# Minibinder design against an Actinomycetota thioesterase domain-containing protein

A surface rich in small residues and exposed backbone poses an awkward chemical problem: a binder has to find enough nonpolar area to cover without burying polar groups unpartnered. This site, on a thioesterase domain-containing protein from Actinomycetota, combined a serine- and threonine-rich N-terminal loop, a short helix and the end of the chain. Nothing was measured in a laboratory, and every structure and outcome came from computation.

Target sequence: MSTMSSTTGPTGLEQLLALRDHGMPTGIGPFIGMTPEEVEDGRVVFGASARPEFANPIGTMHGGIAATLLDSAMACAVHTTLPPATGYTSLDISVRYLRPGPLDGSRLRAEGRVVHRGRTIRTAEAELTDDRGRLLATATTTCLIMTLG

Starting 93-residue minibinder: SKKLKIGEAASKTIIVEDRHGRKNLIWAGLERISEGKYVLQIYLIGAVYLAALELDENQNLISARVLKETAIGAQPKIKDFDLKEIVKRVLAN

The two are predicted to dock like this:
């Protein structure tokens, strides 16, 4: 049980901790089996299994799966830094693919961290690794911060 | 069932279906404002929606006011939820 003032909603960190503890009931997270596993101020790790269904037509992991994991880790890392009643939107995402991802059910780890915490602009970076720690892809994002009211 | 001191607050997170059958994560903060008055603030996690629900001394819903709503995306709005059910769920042990 948490105690807080009636005039303040949850911080972004509180929201992401709730997502870690309760899961997302619907949406792309449960659809592809990705879940937030580590949540700290400015840092979020998503995990997922490398399902065979993630294959592209030539039999390697679809780059879109890697991008989705990386995007989620970065966006949620930015989210954890936000005060109550504060929104954000991604302005870009850039992904560099370094190794083909597995399709054998092994664990994938996407770690995102905020690297710049401006008032209106925040940026994050992320890395996707396999269960042997090999780097599969990296990403960056820029987010616009908006007060909502 | 809860007996807060005046000025004391507590929070809880629950999963609630909206009117379209979608499950949503709701953060709820309850505070006792005065002898016969409680306020329950609710927030849709993943969206920036905040509402204040006024409850009487028996913690029954009297009124609701939307404090903040974002226009970002097609996420559900506070009006898409049964607020009496949210109060009931938050107050249940």
């Amino acid at each position: 049980m948490s105690t807080m003032s009636s005039t303040t909603g949850p911080t972004g960190l509180e929201q992401l901790l709730a997502l870690r503890d309760h899961g997302m009931p619907t949406g792309i997270g449960p659809f592809i089996g990705m879940t937030p596993e580590e949540v700290e101020d400015g840092r979020v790790v998503f995990g997922a299994s490398a399902r065979p269904e993630f294959a592209n037509p030539i039999g390697t992991m679809h780059g879109g799966i890697a991008a989705t994991l990386l995007d989620s880790a970065m966006a949620c890392a930015v989210h954890t830094t936000l005060p109550p009643a504060t929104g954000y939107t991604s302005l870009d995402i850039s992904v560099r693919y370094l190794r083909p991802g597995p399709l054998d059910g092994s664990r994938l780890r996407a770690e995102g961290r905020v690297v710049h915490r401006g008032r209106t602009i925040r940026t994050a970076e992320a890395e996707l690794t396999d269960d042997r720690g090999r780097l599969l892809a990296t990403a960056t994002t820029t987010c616009l911060i908006m007060t909502l009211g | 069932s809860k007996k807060l001191k005046i000025g004391e607050a507590a929070s809880k997170t629950i999963i609630v279906e909206d009117r379209h059958g979608r499950k949503n994560l709701i953060w709820a903060g309850l505070e006792r404002i005065s002898e016969g008055k409680y306020v329950l603030q609710i927030y849709l996690i993943g969206a920036v929606y905040l509402a204040a629900l006024e409850l009487d001394e028996n913690q029954n819903l009297i009124s609701a006011r939307v404090l903040k709503e974002t226009a970002i995306g097609a996420q559900p709005k506070i009006k898409d939820f049964d607020l009496k059910e949210i109060v009931k769920r938050v107050l249940a042990n």

The starting model laid the binder's strands across the site, with binder Leu25 against the target helix at Ala18, Leu19 and His22. A script chose the mutations, all in the binder. Each candidate was built from and compared with the best design so far, called the incumbent.

## 1. p.Ala10Lys + p.Val48Asn

Binder Ala10, in the first strand, had no steady target contact, while Val48, in the fourth, rested against target Ala85 and Leu148. The variant was predicted to engage the target more strongly than the starting design, and it became the incumbent.

The pose shifted. Binder Asn48 met target Gly87 and hydrogen-bonded to the backbone of Tyr88, while Lys10 remained out of contact. Binder Tyr43 traded its hydrogen bond to target Gln15 for one to the Ala85 backbone. An amide suits exposed backbone, which may explain the gain, but neither mutation was tested alone.

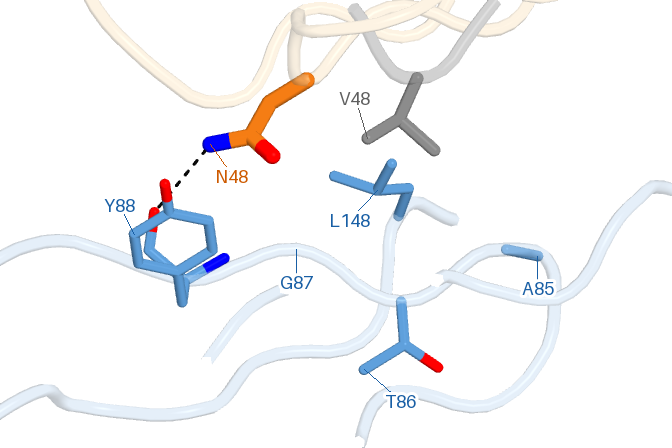
The p.Val48Asn site, with the old side chain in gray, the new one in orange, and target Ala85, Thr86, Gly87, Tyr88 and Leu148 in blue. Only one of the repeated predictions is pictured each time, with dashes for its possible hydrogen bonds; the text follows the consensus of the predictions, so the two can differ.

## 2. p.Ile45Asn

Binder Ile45 sat in a loop and leaned on Gln15 of the target helix. Per the model, p.Ile45Asn probably impaired recognition of the target severely, and it was discarded.

The complex could not be placed reliably, so no new contacts could be read. Asparagine is close to isoleucine in size but polar, suggesting that this spot needed a hydrocarbon surface against the helix.

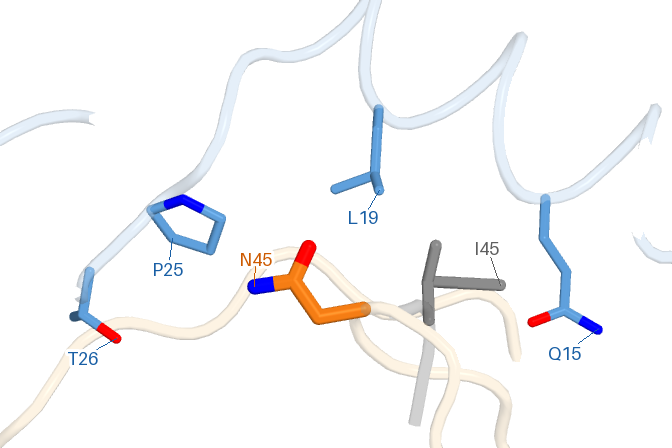
The p.Ile45Asn variant laid onto the earlier pose, with target Gln15, Leu19, Pro25 and Thr26.

## 3. p.Asn48Val + p.Asn58Lys + p.Glu69Asp

Binder Asn48 touched target Gly87 and bonded to the Tyr88 backbone. Asn58, in a loop, and Glu69, in the fifth strand, had no lasting target contacts. The computed verdict on this variant was destabilizing for binding, and the incumbent stayed.

In the shifted pose, none of the new side chains held a steady contact, and binder Tyr43 lost its bond to the target Ala85 backbone. Losing backbone hydrogen bonds was a plausible cause, although the valine could not be blamed separately from its companions.

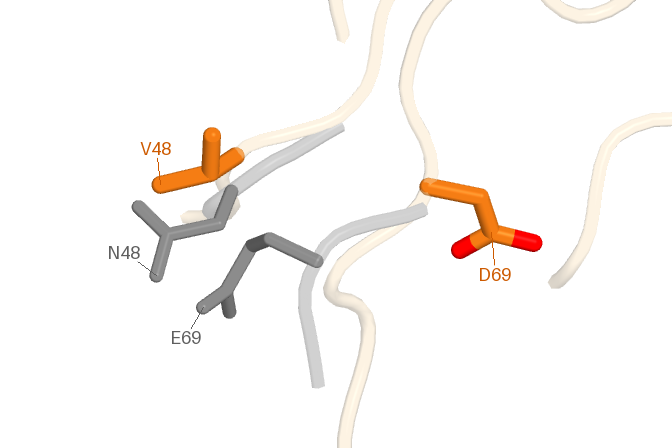
The p.Asn48Val and p.Glu69Asp sites, with the old binder laid onto the new pose and no target residue close enough to draw.

## 4. p.Ile33Met + p.Ile45Gln + p.Glu54Asn

Binder Ile33, in the second strand, grazed target Met4, and Ile45 lay against target Gln15. Glu54, in the fourth strand, made no steady contact. Computed against the incumbent, the outcome was strongly negative for binding, and the set was dropped.

No trustworthy arrangement of the chains emerged. As in candidate 2, a polar amide had replaced Ile45, making that change the leading suspect, though the other mutations may have contributed.

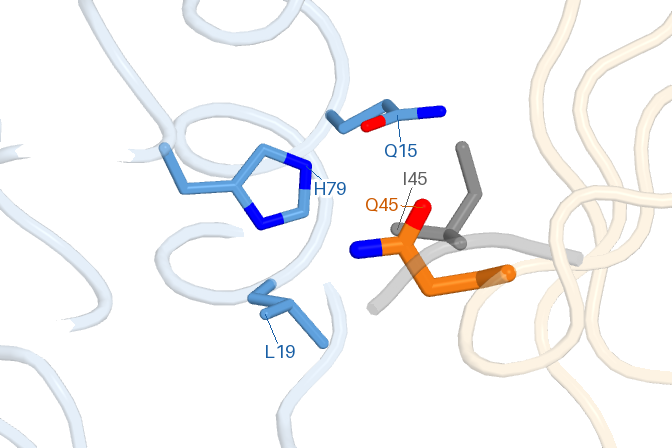
The p.Ile45Gln site with target Gln15, Leu19 and His79.

## 5. p.Tyr43Phe

Binder Tyr43, in the third strand, covered target Gly9, Pro10 and Ala85 and hydrogen-bonded to the Ala85 backbone. With p.Tyr43Phe, the complex was expected to form less readily, so tyrosine was kept.

Phe43 touched target Pro10 and Gln15 in a shifted pose, and binder Asn48 lost its hold on target Gly87 and Tyr88. Since only the hydroxyl had been removed, that group probably helped to position the binder in this pose.

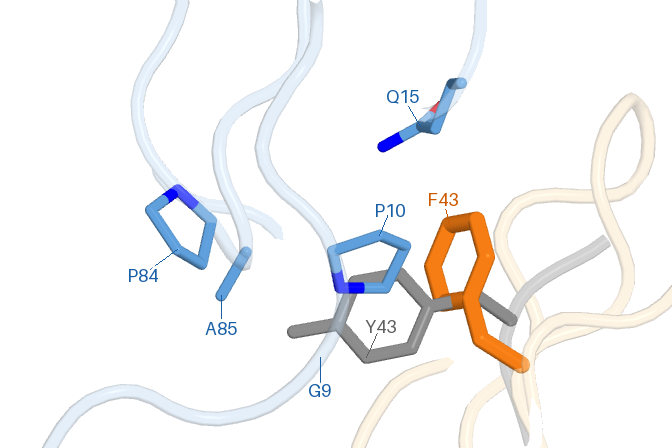
The p.Tyr43Phe site with target Gly9, Pro10, Gln15, Pro84 and Ala85.

## 6. p.Thr13Phe + p.Trp27Val + p.Glu31Gln

Binder Thr13, in the first strand, touched target His22. In the second strand, Trp27 lay over target Thr7, Gly9 and Pro10, and Glu31 hydrogen-bonded to target Ser5 and the Ser6 backbone. Relative to the incumbent, the variant was predicted to be a far poorer binder, and it was rejected.

The model found no dependable pose. Added bulk by the helix, loss of the broad indole ring and removal of a charged hydrogen-bond acceptor could each have done harm, and their effects could not be separated.

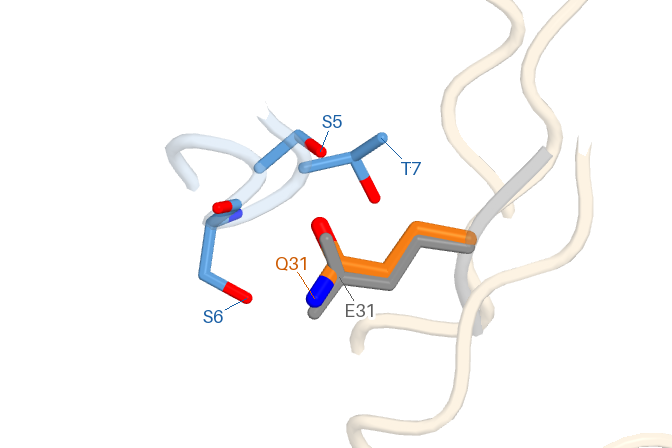
The p.Glu31Gln site, with the variant laid onto the earlier pose beside target Ser5, Ser6 and Thr7.

## 7. p.Trp27Met + p.Glu54Thr

Binder Trp27 covered target Thr7, Gly9 and Pro10, whereas Glu54 had no steady partner. This variant was modelled as engaging the target far less strongly than the incumbent and was not carried forward.

Its placement was too uncertain to assign contacts. Glycine and proline pack well against a flat aromatic face, which neither methionine nor valine supplies. That would fit both this result and candidate 6, but Trp27 was never changed alone, and Glu54 had also been mutated in candidate 4.

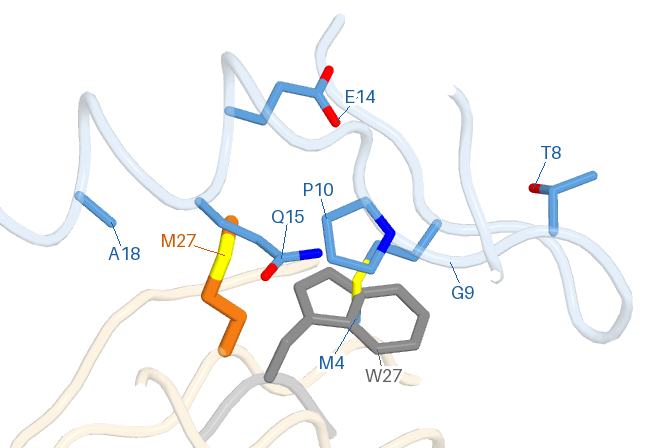
The p.Trp27Met site with target Met4, Thr8, Gly9, Pro10, Glu14, Gln15 and Ala18.

## 8. p.Arg65Pro

Binder Arg65 occupied a loop and had no persistent contact with the target. According to the model, p.Arg65Pro probably enhanced recognition, and this candidate became the incumbent.

Pro65 made no steady contact either, and the only addition was binder Ala9 meeting target Thr7. The contacts did not really explain the gain. Proline restricts backbone motion and may have steadied the approach to the fifth strand.

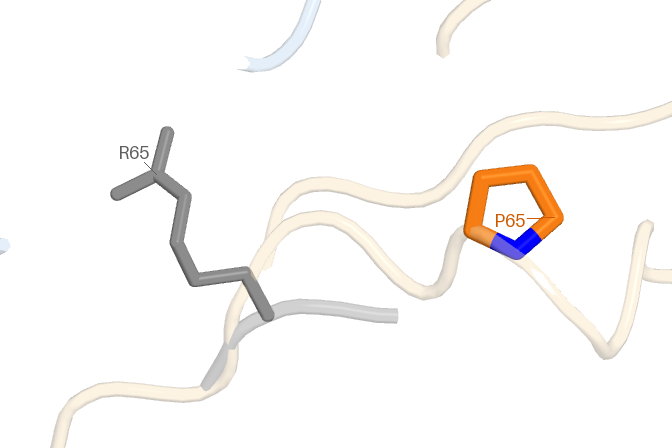
The p.Arg65Pro site, with the old binder laid onto the new pose and no target residue within drawing range.

## 9. p.Thr70Val

Binder Thr70, in the fifth strand, sat against target Leu148 and Gly149. The mutation was predicted to be stabilizing for binding and was adopted.

Val70 touched only target Leu148, and binder Ala9 lost its contact with target Thr7. Valine keeps threonine's branched shape while exchanging a hydroxyl for a methyl group. A better nonpolar match to the leucine probably mattered more than the extent of contact.

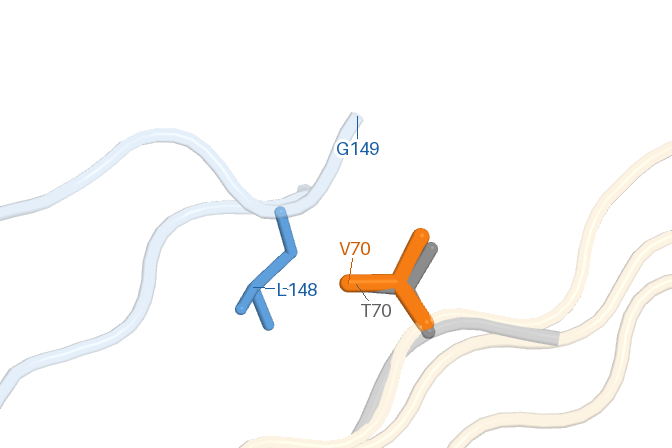
The p.Thr70Val site with target Leu148 and Gly149.

## 10. p.Leu67Asp

Binder Leu67, also in the fifth strand, contacted target Met4. Compared with the incumbent, the computed outcome was negative for binding, and leucine remained.

Asp67 found no steady partner, although binder Leu25 gained a contact with target Ala18. A short, charged side chain is a poor neighbor for methionine and is also unfavorable in strands, so either lost packing or a less stable strand could have been responsible.

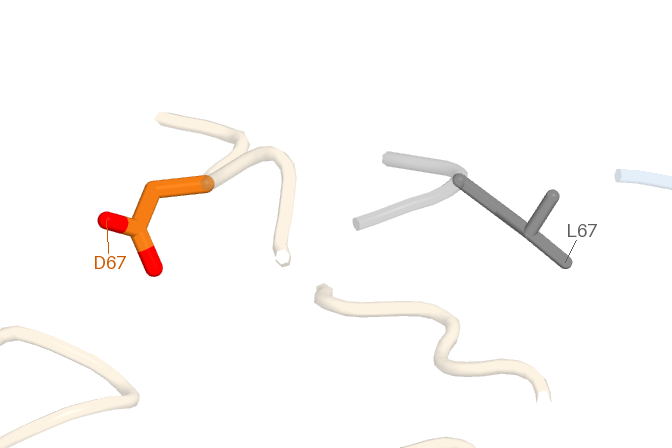
The p.Leu67Asp site, with the old binder laid onto the new pose and no target residue near enough to show.

## 11. p.Leu50Arg

Binder Leu50, in the fourth strand, rested on target Ala85. With p.Leu50Arg, the complex was predicted to form more readily, making this the new incumbent.

Arg50 retained target Ala85, reached Leu148 and hydrogen-bonded to the backbone of Leu148 and Gly149. Arginine's long stem can provide packing while its positive tip donates hydrogen bonds, which likely suited the exposed oxygens at the end of the modelled chain. The gain came despite binder Leu67 leaving target Met4.

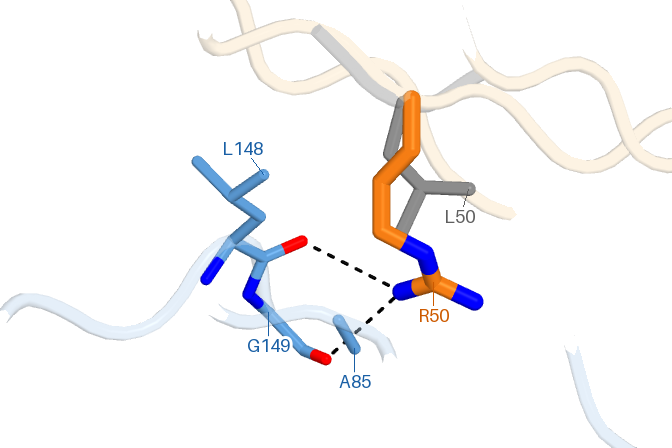
The p.Leu50Arg site with target Ala85, Leu148 and Gly149.

## 12. p.Arg22Trp

Binder Arg22, in the second strand, had no steady target contact. The mutation left the design a roughly equivalent predicted binder, and the incumbent was unchanged.

Trp22 settled against target Thr26 and Gly27, and binder Glu31 and Ile33 picked up contacts with target Ser5. The ring's new contacts lay at the edge of the site and were perhaps too exposed to add much.

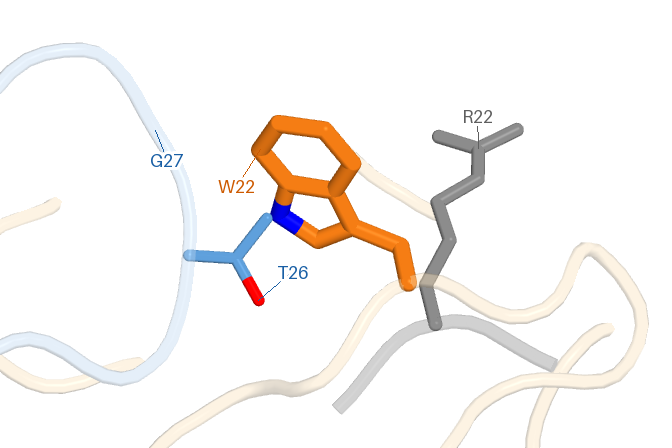
The p.Arg22Trp site with target Thr26 and Gly27.

## 13. p.Arg50Gln

Binder Arg50 lay along target Ala85 and Leu148 and bonded to the backbone of Leu148 and Gly149. The glutamine variant was computed to engage the target much less strongly than the incumbent, so arginine stayed.

Gln50 only brushed target Ala85 and Leu148. The pose moved, and binder Tyr43 lost both its packing and its hydrogen bond at target Ala85. Glutamine apparently offered neither arginine's reach and charge nor the nonpolar surface of the earlier leucine.

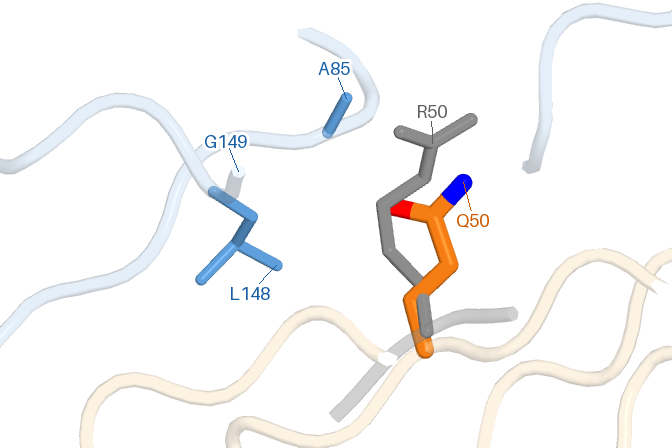
The p.Arg50Gln site with target Ala85, Leu148 and Gly149.

## 14. p.Arg22Trp + p.Asn24His + p.Ala74Thr

Binder Asn24, in the second strand, lightly touched target Pro25, while Arg22 and the loop residue Ala74 had no steady partners. Per the model, the combination probably left recognition intact, and it did not displace the incumbent.

Trp22 again met target Thr26, His24 stayed marginal at target Pro25, and Thr74 made no lasting contact. These positions seemed peripheral in this pose, consistent with candidate 12.

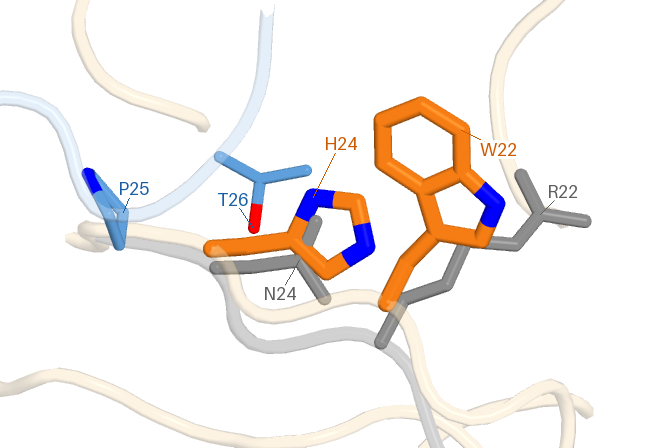
The p.Arg22Trp and p.Asn24His sites with target Pro25 and Thr26.

## 15. p.Arg22Trp + p.Leu44Arg + p.Asn48Val

Binder Arg22 and Leu44, the latter in the third strand, lacked steady target contacts, while Asn48 bonded to the target Tyr88 backbone. The predicted verdict was stabilizing for binding, and all three mutations entered the incumbent.

The pose shifted, with Trp22 against target Thr26 and Val48 back on target Ala85 and Leu148. Arg44 bonded to target Gln15 through its own backbone, and binder Lys23 formed backbone hydrogen bonds with target Thr26. Binder Tyr43 gave up its bond to target Ala85.

Trp22 alone had been neutral, and Val48 had been part of a losing set in candidate 3. The benefit may therefore have come from the new seating as a whole, and no single mutation could be credited.

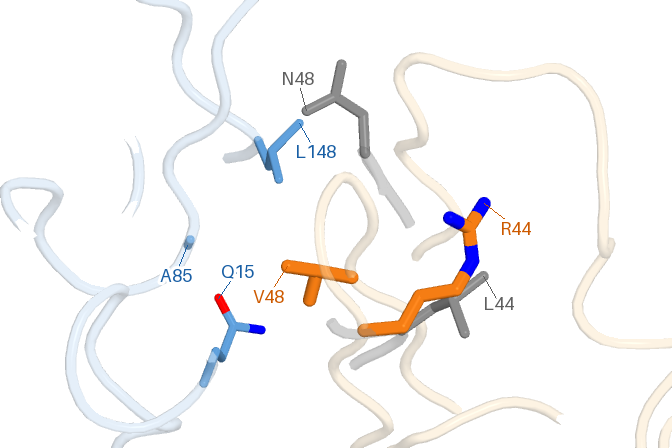
The p.Asn48Val and p.Leu44Arg sites, with the old binder laid onto the new pose near target Gln15, Ala85 and Leu148.

## 16. p.Trp22Tyr

Binder Trp22 lay against target Thr26. Computed against the incumbent, the outcome was flat for binding, and tryptophan was retained.

Tyr22 kept the same partner, suggesting that either ring could serve. Binder Lys68 lost its bonds to the backbone of target Leu148 and Gly149 at no evident net cost.

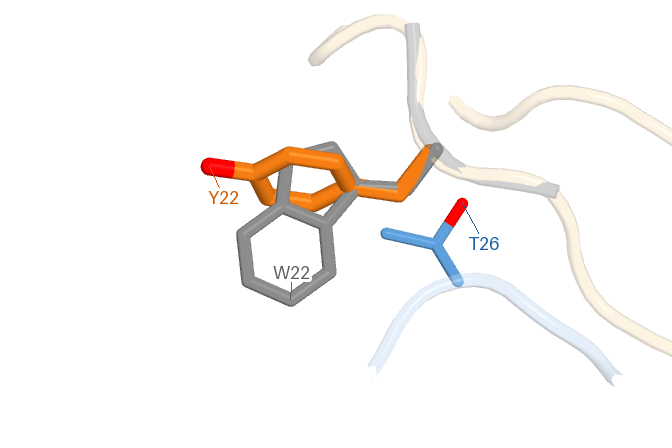
The p.Trp22Tyr site with target Thr26.

## 17. p.Lys68His

Binder Lys68, in the fifth strand, touched target Gly149 and bonded to the backbone of Leu148 and Gly149. With p.Lys68His, the complex was expected to form about as readily, and the incumbent stood.

His68 made no steady contact, while binder Tyr43 gained one with target Pro84. As candidate 16 had suggested, the lysine's bonds appeared dispensable, perhaps because water competes well at an exposed chain end.

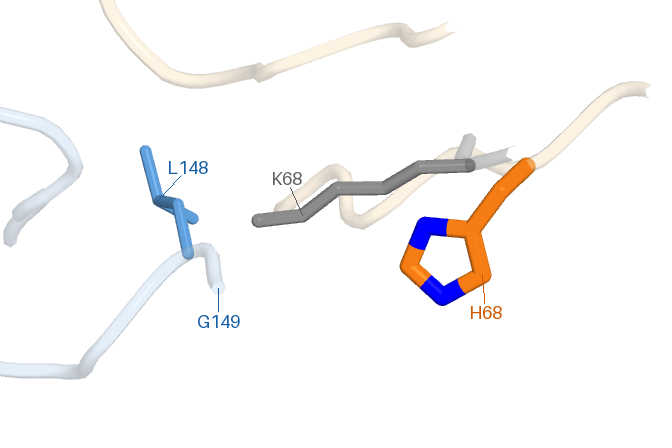
The p.Lys68His site with target Leu148 and Gly149.

## The resulting design

Candidate 15 was the overall best, with a confidently modelled interface and far better predicted binding than the start. It carried p.Ala10Lys + p.Arg22Trp + p.Leu44Arg + p.Leu50Arg + p.Arg65Pro + p.Thr70Val, and position 48 had returned to valine.

Final sequence: SKKLKIGEAKSKTIIVEDRHGWKNLIWAGLERISEGKYVLQIYRIGAVYRAALELDENQNLISAPVLKEVAIGAQPKIKDFDLKEIVKRVLAN

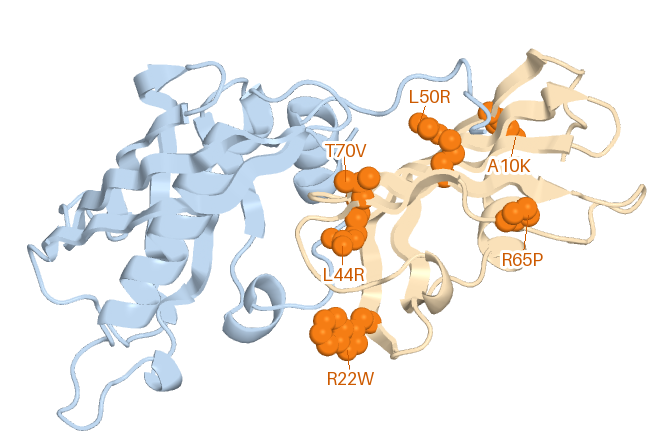
The whole final complex, with the target in pale blue, the binder in pale orange and side chains that differ from the start as orange spheres.

## What the predictions favored

Along the target helix, the predictions favored a nonpolar side chain at binder position 45, where isoleucine finally met target Gln15 and His79. Binder Leu25 covered target Ala18, Leu19 and His22 but was never varied. Over target Gly9 and Pro10, they favored aromatic residues: tyrosine at binder position 43 and, on less direct evidence, tryptophan at 27. Binder Glu31 supplied hydrogen bonds to target Ser5 and Ser6, though its value was not isolated.

Around target Leu148, the final model placed the nonpolar binder residues Val48, Val70 and the untested Ile72. Valine was favored over threonine at 70, while the choice at 48 seemed to depend on the pose. Arginine was clearly preferred at binder position 50, although it was not among the steady contacts of the final model. Proline was favored at 65 without touching the target, and positions 22 and 68 tolerated the substitutions tried.

The predictions argued against polar amides at binder positions 45 and 50, aspartate at 67, removal of the Tyr43 hydroxyl and, more tentatively, a nonaromatic residue at 27.